# Nanobody design against a Thermofilum winged helix protein

The target was a winged helix DNA-binding domain-containing protein from Thermofilum.

Target sequence: MHKTNDVAYLLRNLNSELFNSKRFMIVSLLYIFGKMKLSELRKILDLSWGDLDTHIKKLVEQGYVELWKEPGEKKVLETVAYLTEKGRQEYEKLYDVLRAISSQIETK

Starting nanobody, numbered sequentially along the chain: QVQLVESGGGLVQPRGSLRLSCAASGFTFSSVAMSWYRQAPGKEREMVSTINKEGNLTNYSDSVKGRFTISRDNAKNTVYLHMNSLKPEDTAVYYCNARIPGEDPWGQGTQVTVSS

Modelled complex:
Amino acid sequence: MHKTNDVAYLLRNLNSELFNSKRFMIVSLLYIFGKMKLSELRKILDLSWGDLDTHIKKLVEQGYVELWKEPGEKKVLETVAYLTEKGRQEYEKLYDVLRAISSQIETK
Amino acid sequence: QVQLVESGGGLVQPRGSLRLSCAASGFTFSSVAMSWYRQAPGKEREMVSTINKEGNLTNYSDSVKGRFTISRDNAKNTVYLHMNSLKPEDTAVYYCNARIPGEDPWGQGTQVTVSS
């Protein structure tokens, strides 16, 4: 088995769907804060609705995010994003790879 | 039953400070993120700040960044909002919210009034 310090192995284990800047930010917010309304994600990340929609659809297609309709203020339904168990596990794997790579920055 | 009870509001002069509290019960407080929202008369409720379950990562709306601090005490099942440098624009009813899957619980809120 290769050790976790094998650079080629670490790079091959980067999840390319999650290692997209916008999708990484979306998943990070969901991981840190739990479920979030799409309107909240859009405001926090300063995204257009089109950009948010594009990246959310890709995350749903990969099984990393689920969308639910939940009552908001005044009983208006709002779309709420959840990180799935699969999404959580893949995010943690990506974090582990990034942590392994970033240890090189701390050493001079 | 999930219960959220906000307190600590009141009338304050501009550039004053207040500390809001939200006592939570009926769920595992330490397992969910908590948020503060506010609603001014005639406006939609807006998110002010969010804190993760561990209490070490936070987010703030641009309008309050640098002035407000969210914190939590998981031993007391309480989330706080420390508000400094208050402005008349901060006048609103403040609500806490627990990010419980499948639920959207709200309390009655606490009124904050910053005199102009």

All structures and gains or losses in binding below were predicted by computation, and none was checked by experiment.

## CDR2 and CDR3 beside the target's Phe33 and Lys35

Trial 1 changed the starting nanobody's Ile51 to Met and Arg99 to Asp. Ile51, in CDR2, grazed the target's Phe33, while Arg99, in CDR3, hydrogen-bonded to the backbone of the target's Lys35 and formed a salt bridge with its Glu40. The variant was predicted to bind far worse and had no reliable pose. Asp99 would put a negative charge near Glu40, a plausible cause, though Met51 may have contributed.

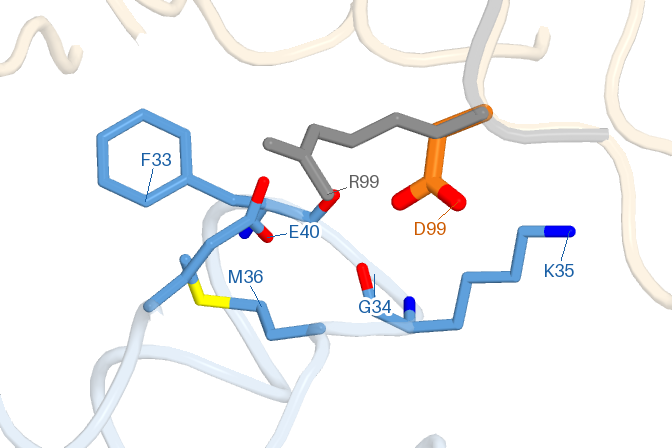
Arg99 to Asp, laid onto the earlier pose, with the old side chain gray, the new one orange and target residues including Lys35 and Glu40 blue. Dashes in these pictures mark polar contacts in a single prediction; the text counts only contacts that most of the models share.

Trial 2 made two CDR3 mutations, Pro101 to Leu and Glu103 to Asp. The proline rested against the target's Tyr82, and residue 103 shared a backbone hydrogen bond with the target's Lys35. By the model, binding became much less likely, with no dependable complex. Removing proline may have loosened the loop, but the two effects could not be separated.

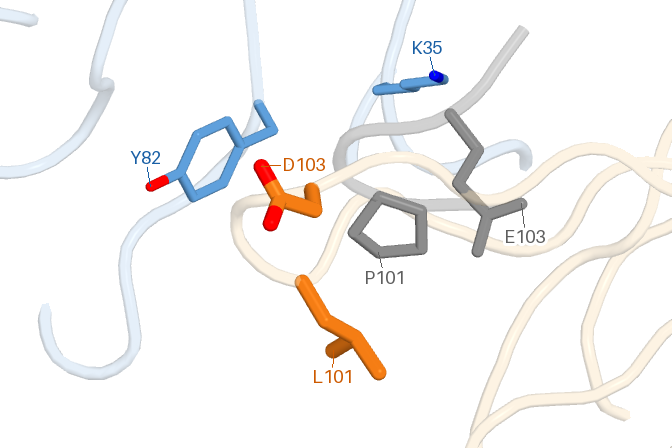
Pro101 to Leu and Glu103 to Asp, with the target's Lys35 and Tyr82.

Trial 3 paired Thr58 to Asp in CDR2 with Asp104 to Lys in CDR3. Thr58 had only brushed the target's Phe33, and Asp104 its Pro71 and Gly72. Predicted binding was far worse, and the nanobody could not be placed with confidence. Such faint contacts did not explain the loss.

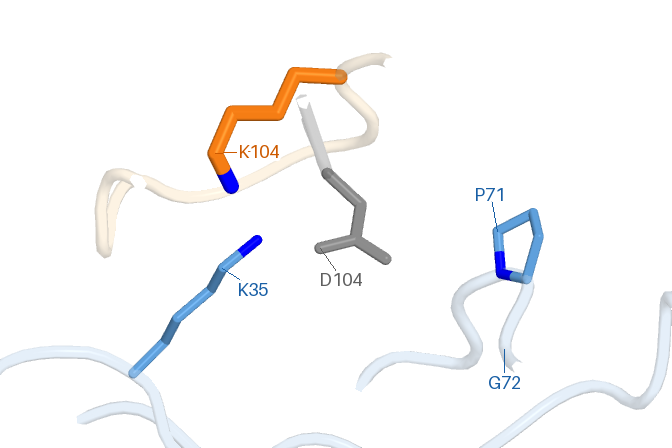
Asp104 to Lys, with the target's Lys35, Pro71 and Gly72.

Trial 4 combined Thr50 to Phe with Ile100 to Trp. Thr50, in CDR2, lay against the target's Phe33, and Ile100, in CDR3, made a backbone hydrogen bond with the target's Lys35. This design was much less likely to bind, by the model, and its pose was uncertain. Either large ring could have crowded the interface.

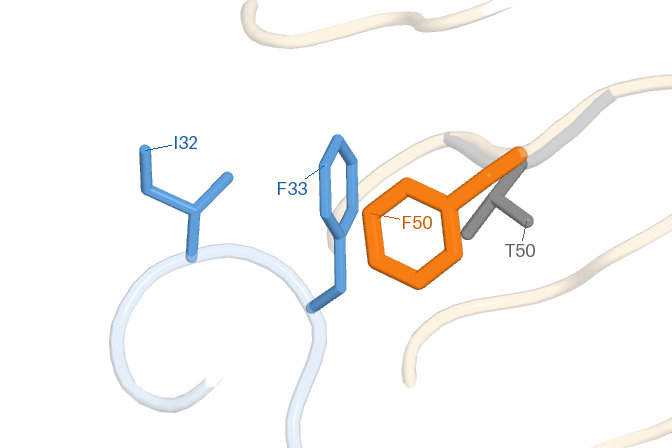
Thr50 to Phe, laid onto the earlier pose, near the target's Ile32 and Phe33.

Trial 5 tested Thr50 to Phe alone, again replacing the small side chain against the target's Phe33. It too was predicted to bind far worse, without a trustworthy pose. This mutation was thus sufficient for the loss, probably because position 50 had no room for a ring.

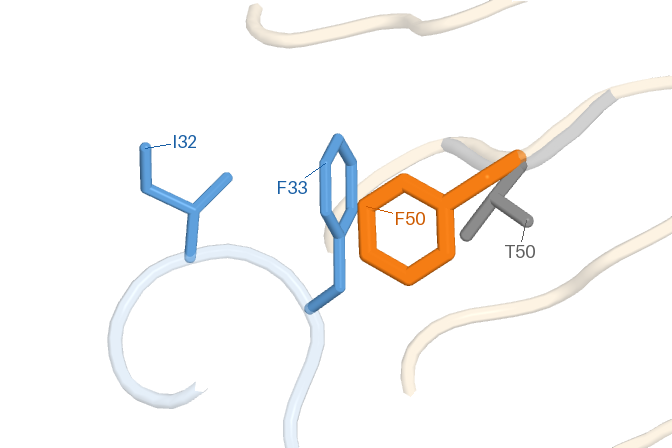
Thr50 to Phe as a single mutation, laid onto the earlier pose, beside the target's Ile32 and Phe33.

Trial 6 changed Asn52 to Arg in CDR2, where the asparagine touched the target's Ile32 and Phe33. The model rated binding much less likely and found no convincing arrangement. A long, charged side chain probably fitted poorly against these hydrophobic helix residues. The starting nanobody remained the working design.

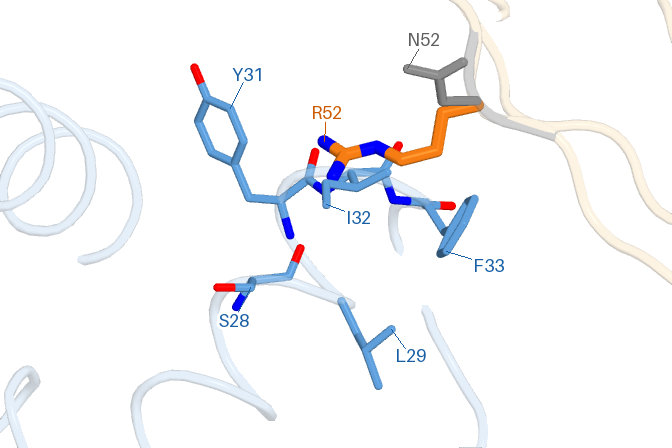
Asn52 to Arg, laid onto the earlier pose, with the target's Tyr31, Ile32 and Phe33.

## The target's helices and strands

Trial 7 introduced Asn59 to Tyr in CDR2 and Gly102 to Arg in CDR3. Asn59 contacted the target's Phe33 and Ile44, and Gly102 had a backbone hydrogen bond with the target's Tyr82. The pair was predicted to bind far better and became the working design. Tyr59 kept both contacts, while Arg102 kept the backbone bond, lay against the target's Trp68 and formed a salt bridge with its Glu66. Elsewhere, Arg99 gained a hydrogen bond to the target's Phe33 backbone, framework Met47 moved from the target's Ile44 to Glu40, and Asp104 came near the target's like-charged Glu70. Fuller hydrophobic coverage and the new charge pair could both have helped.

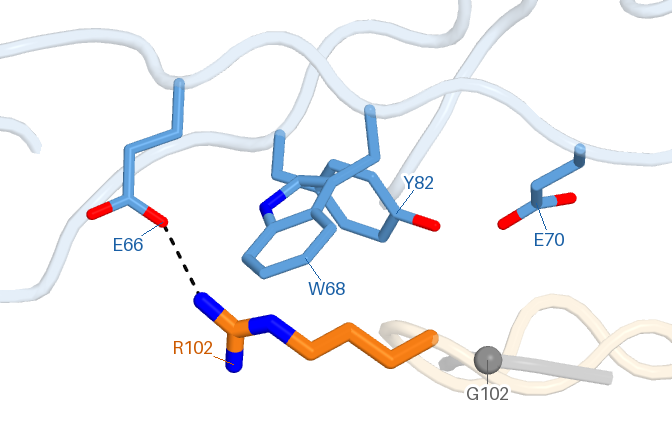
Gly102 to Arg, with the target's Glu66, Trp68, Glu70 and Tyr82.

Trial 8 changed the nanobody's Ala33 to Phe and Asp104 to Ala. Ala33, in CDR1, sat against the target's own Phe33, and Asp104 was near the target's Glu70. Binding was predicted to be far worse, and no pose was credible. Since removing a like charge should have eased repulsion, crowding by the new ring seemed the likelier cause, though it was not tested alone.

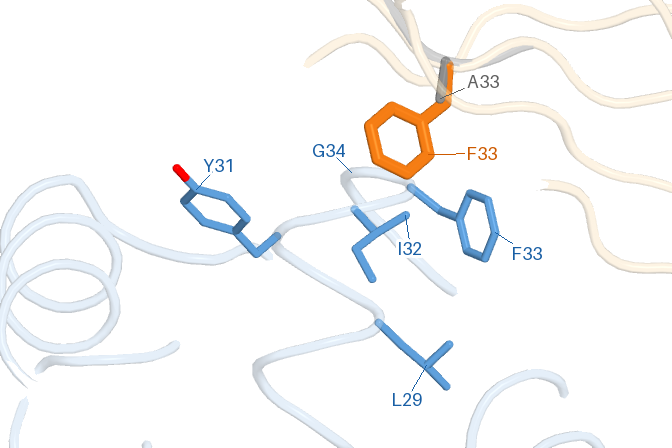
The nanobody's Ala33 to Phe, laid onto the earlier pose, with the target's Ile32, Phe33 and Gly34.

Trial 9 brought together Ile51 to Val, at the edge of the target's Phe33, and Pro101 to Glu, against the target's Tyr82. The variant was about as likely to bind as the working design, by the model, and was not kept. Both new residues preserved the old contacts, although Arg102 left the target's Trp68. Proline was apparently not essential in this setting.

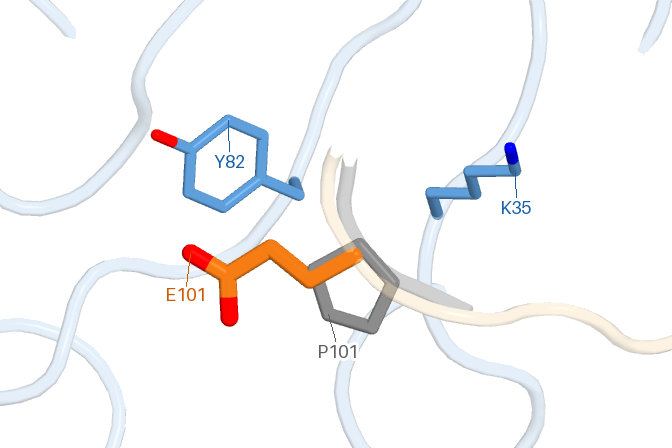
Pro101 to Glu, with the target's Lys35 and Tyr82.

Trial 10 made one mutation, Arg99 to Gln. The arginine hydrogen-bonded to the backbone of the target's Phe33 and Lys35, leaned on Lys35 and paired with Glu40. The result was predicted to bind worse. The pose shifted, with Gln99 instead touching the target's Lys69 and bonding to its backbone. In the framework, Gln39 lost a hydrogen bond to the target's Glu73, and Met47 left the target's Glu40. Arginine's charged, multiply bonding tip had probably anchored the original pose.

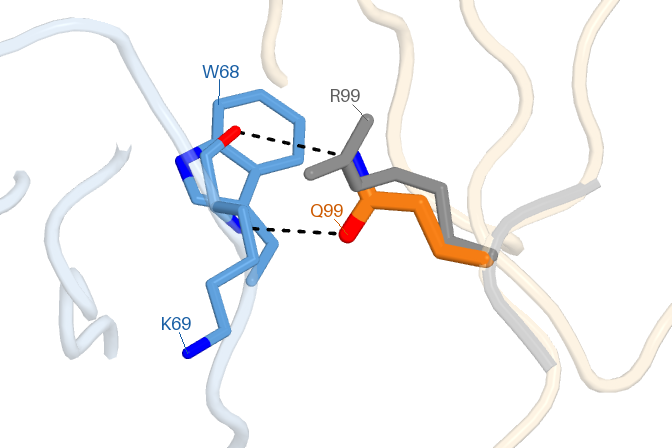
Arg99 to Gln, with the old binder laid onto the new pose, near the target's Trp68 and Lys69.

Trial 11 changed both Asn52 and Tyr59 to Arg. Asn52 adjoined the target's Ile32 and Phe33, and Tyr59 covered its Phe33 and Ile44. The model made this design much less likely to bind and gave no firm placement. Arg52 had already caused such a loss alone, so little could be learned about Arg59.

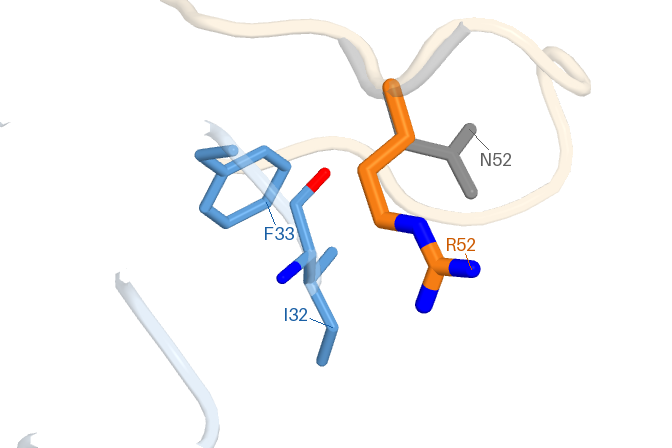
Asn52 to Arg, laid onto the earlier pose, beside the target's Ile32 and Phe33.

Trial 12 combined Tyr59 to Ile, on the target's Phe33 and Ile44, with Arg99 to Asp, at the site formed by the target's Phe33, Lys35 and Glu40. It was predicted to bind far worse, with no reliable complex. As in trial 1, an acid facing Glu40 was the suspected cause, leaving the effect of Ile59 unclear.

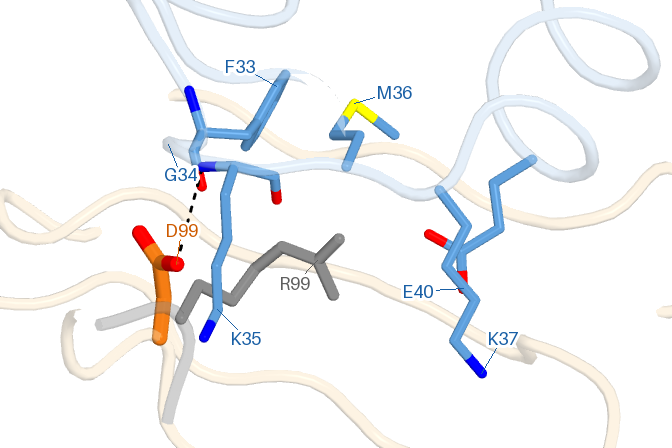
Arg99 to Asp, with the target's Phe33, Lys35 and Glu40.

Trial 13 changed Tyr59 to Asp and Asp104 to Ser, replacing the ring on the target's Phe33 and Ile44 and the acid near its Glu70. By the model, binding was less likely. Ser104 hydrogen-bonded to Glu70, but Asp59 reached only Phe33. A short, charged residue on a hydrophobic patch may have cost more than the new bond returned.

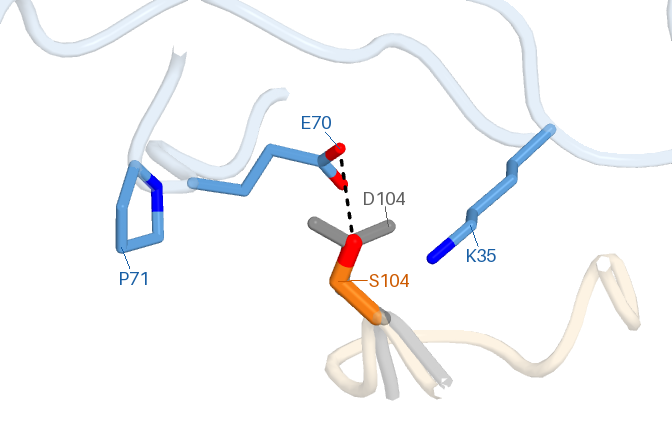
Asp104 to Ser, with the target's Lys35, Glu70 and Pro71.

Trial 14 returned Tyr59 to Asn and changed Arg102 to Tyr. Tyr59 met the target's Phe33 and Ile44, and Arg102 engaged its Glu66, Trp68 and Tyr82. The prediction was for worse binding. Asn59 kept both contacts, and Met47 regained the target's Ile44. Tyr102 lay against Trp68 and Tyr82 and kept the backbone bond, but offered Glu66 a hydrogen bond in place of a salt bridge. The lost charge, the smaller residue at 59, or both could have been responsible.

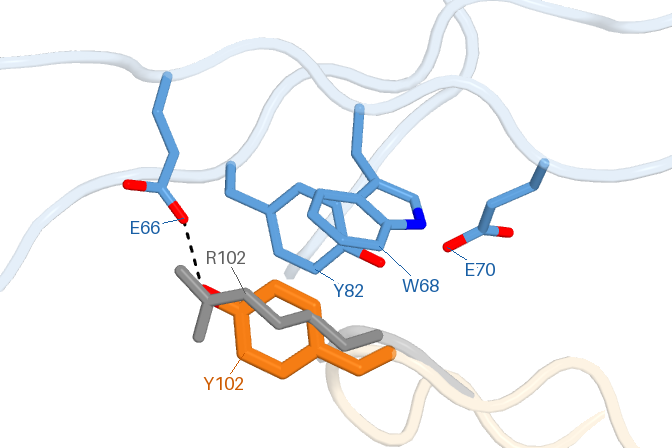
Arg102 to Tyr, with the target's Glu66, Trp68, Glu70 and Tyr82.

## Around the target's Phe33, Lys35 and Glu70

Trial 15 paired Thr50 to Ala, against the target's Phe33, with Ile100 to Arg, whose position shared a backbone hydrogen bond with the target's Lys35. This variant was more likely to bind, by the model, and became the working design. Both contacts persisted. Arg102 gained a backbone bond to Lys35 as Glu103 lost one, Arg102 left the target's Trp68, and Asn52 left Phe33. Alanine may have let the surfaces settle closer, consistent with the poor result for Phe50, but Arg100 could equally have contributed.

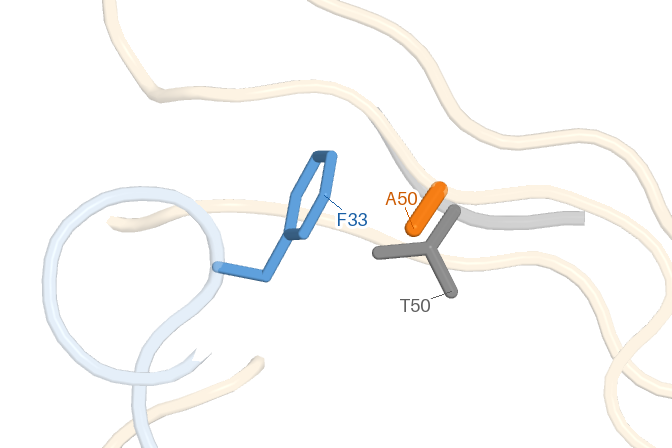
Thr50 to Ala, beside the target's Phe33.

Trial 16 changed only Glu103 to Trp, at a CDR3 position where the acid lay near the target's Glu70. It was predicted to bind better and was carried forward. Trp103 rested on the target's Glu70 and Pro71. Arg99 gained contact with the target's Lys35, while Arg100 lost its backbone bond there. The mutation probably both relieved repulsion and supplied a broad ring to cover the proline.

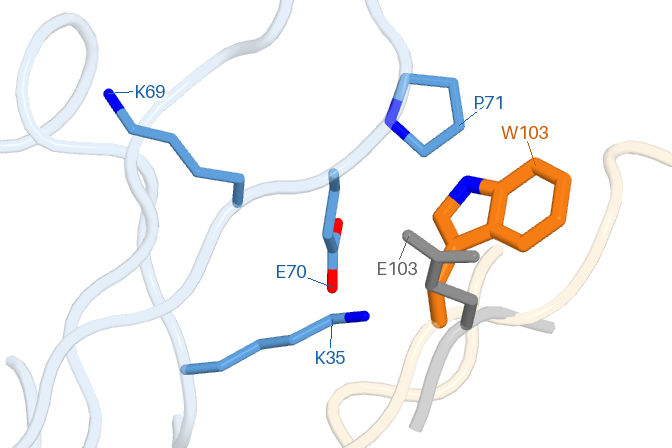
Glu103 to Trp, with the target's Lys35, Lys69, Glu70 and Pro71.

Trial 17 changed Arg99 to Lys and Pro101 to Leu. Arg99 held the target's Phe33, Lys35 and Glu40, and Pro101 touched its Tyr82. Binding became much less likely, by the model. Lys99 only touched Phe33, without the hydrogen bonds or salt bridge. Leu101 left Tyr82 and made a backbone bond to Lys35, which Arg102 lost. Arg102's return to the target's Trp68 and a new salt bridge between framework Arg45 and the target's Glu73 did not compensate. Positive charge alone seemed insufficient at 99, although Leu101 had also appeared in an earlier loss.

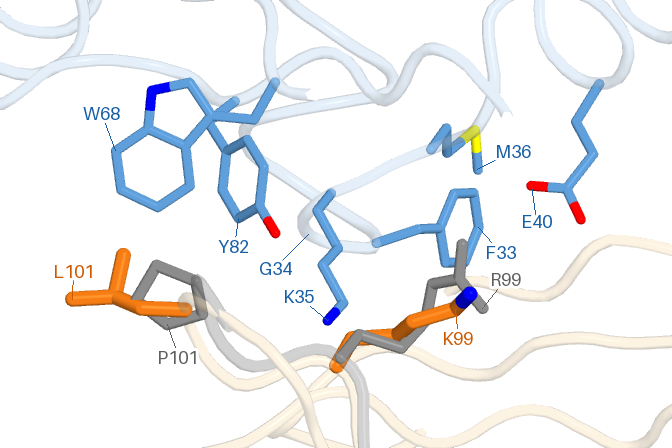
Arg99 to Lys and Pro101 to Leu, with the target's Phe33, Lys35, Glu40 and Tyr82.

Trial 18 combined Asn52 to Leu, beside the target's Ile32, with Pro101 to Glu, beside its Tyr82. The design was predicted to bind far worse, and its pose could not be trusted. Glu101 had been tolerated in trial 9, on an earlier working design, so suspicion fell on Leu52. Position 52 may need asparagine's compact, polar shape.

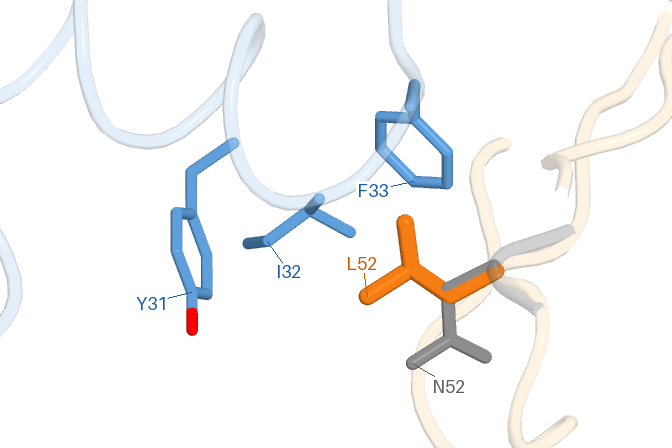
Asn52 to Leu, laid onto the earlier pose, with the target's Tyr31, Ile32 and Phe33.

## The whole interface

The best design came from trial 16 and carried Ala50, Tyr59, Arg100, Arg102 and Trp103. It had a confidently modelled interface and was predicted to bind far better than the starting nanobody.

Final sequence: QVQLVESGGGLVQPRGSLRLSCAASGFTFSSVAMSWYRQAPGKEREMVSAINKEGNLTYYSDSVKGRFTISRDNAKNTVYLHMNSLKPEDTAVYYCNARRPRWDPWGQGTQVTVSS

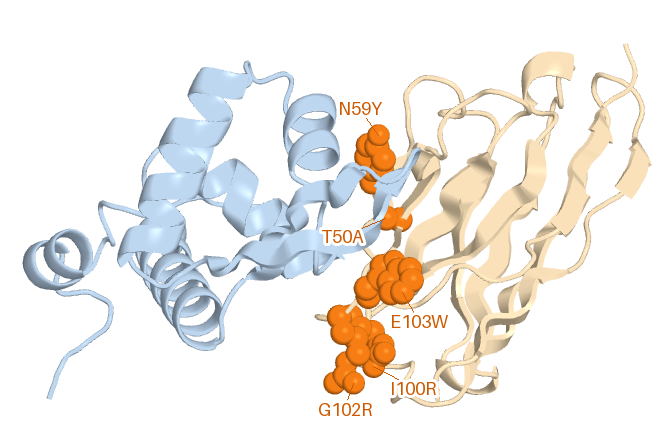
The final complex, with the target pale blue, the nanobody pale orange and side chains that differ from the start as orange spheres.

The predictions favored a close fit around the target's Ile32, Phe33 and Ile44, with small residues at nanobody positions 33 and 50, asparagine at 52 and tyrosine at 59. They favored keeping Arg99, which joined the target's Phe33 and Lys35 backbone to Glu40, flanked by framework Tyr37 and Met47. Further along CDR3, they favored Pro101 against the target's Tyr82 and tryptophan at 103 over its Glu70 and Pro71. Arginines at 100 and 102 arrived with gains, but like Ala50 and Tyr59 were never tested alone, and Arg102's final contact was a backbone bond to the target's Lys35.

The clearest things to avoid, by the model, were a bulky ring at 50, arginine at 52 and the loss of Arg99. Paired mutations also argued, less firmly, against a ring at nanobody position 33, leucine at 52 or 101, and an acid at 59.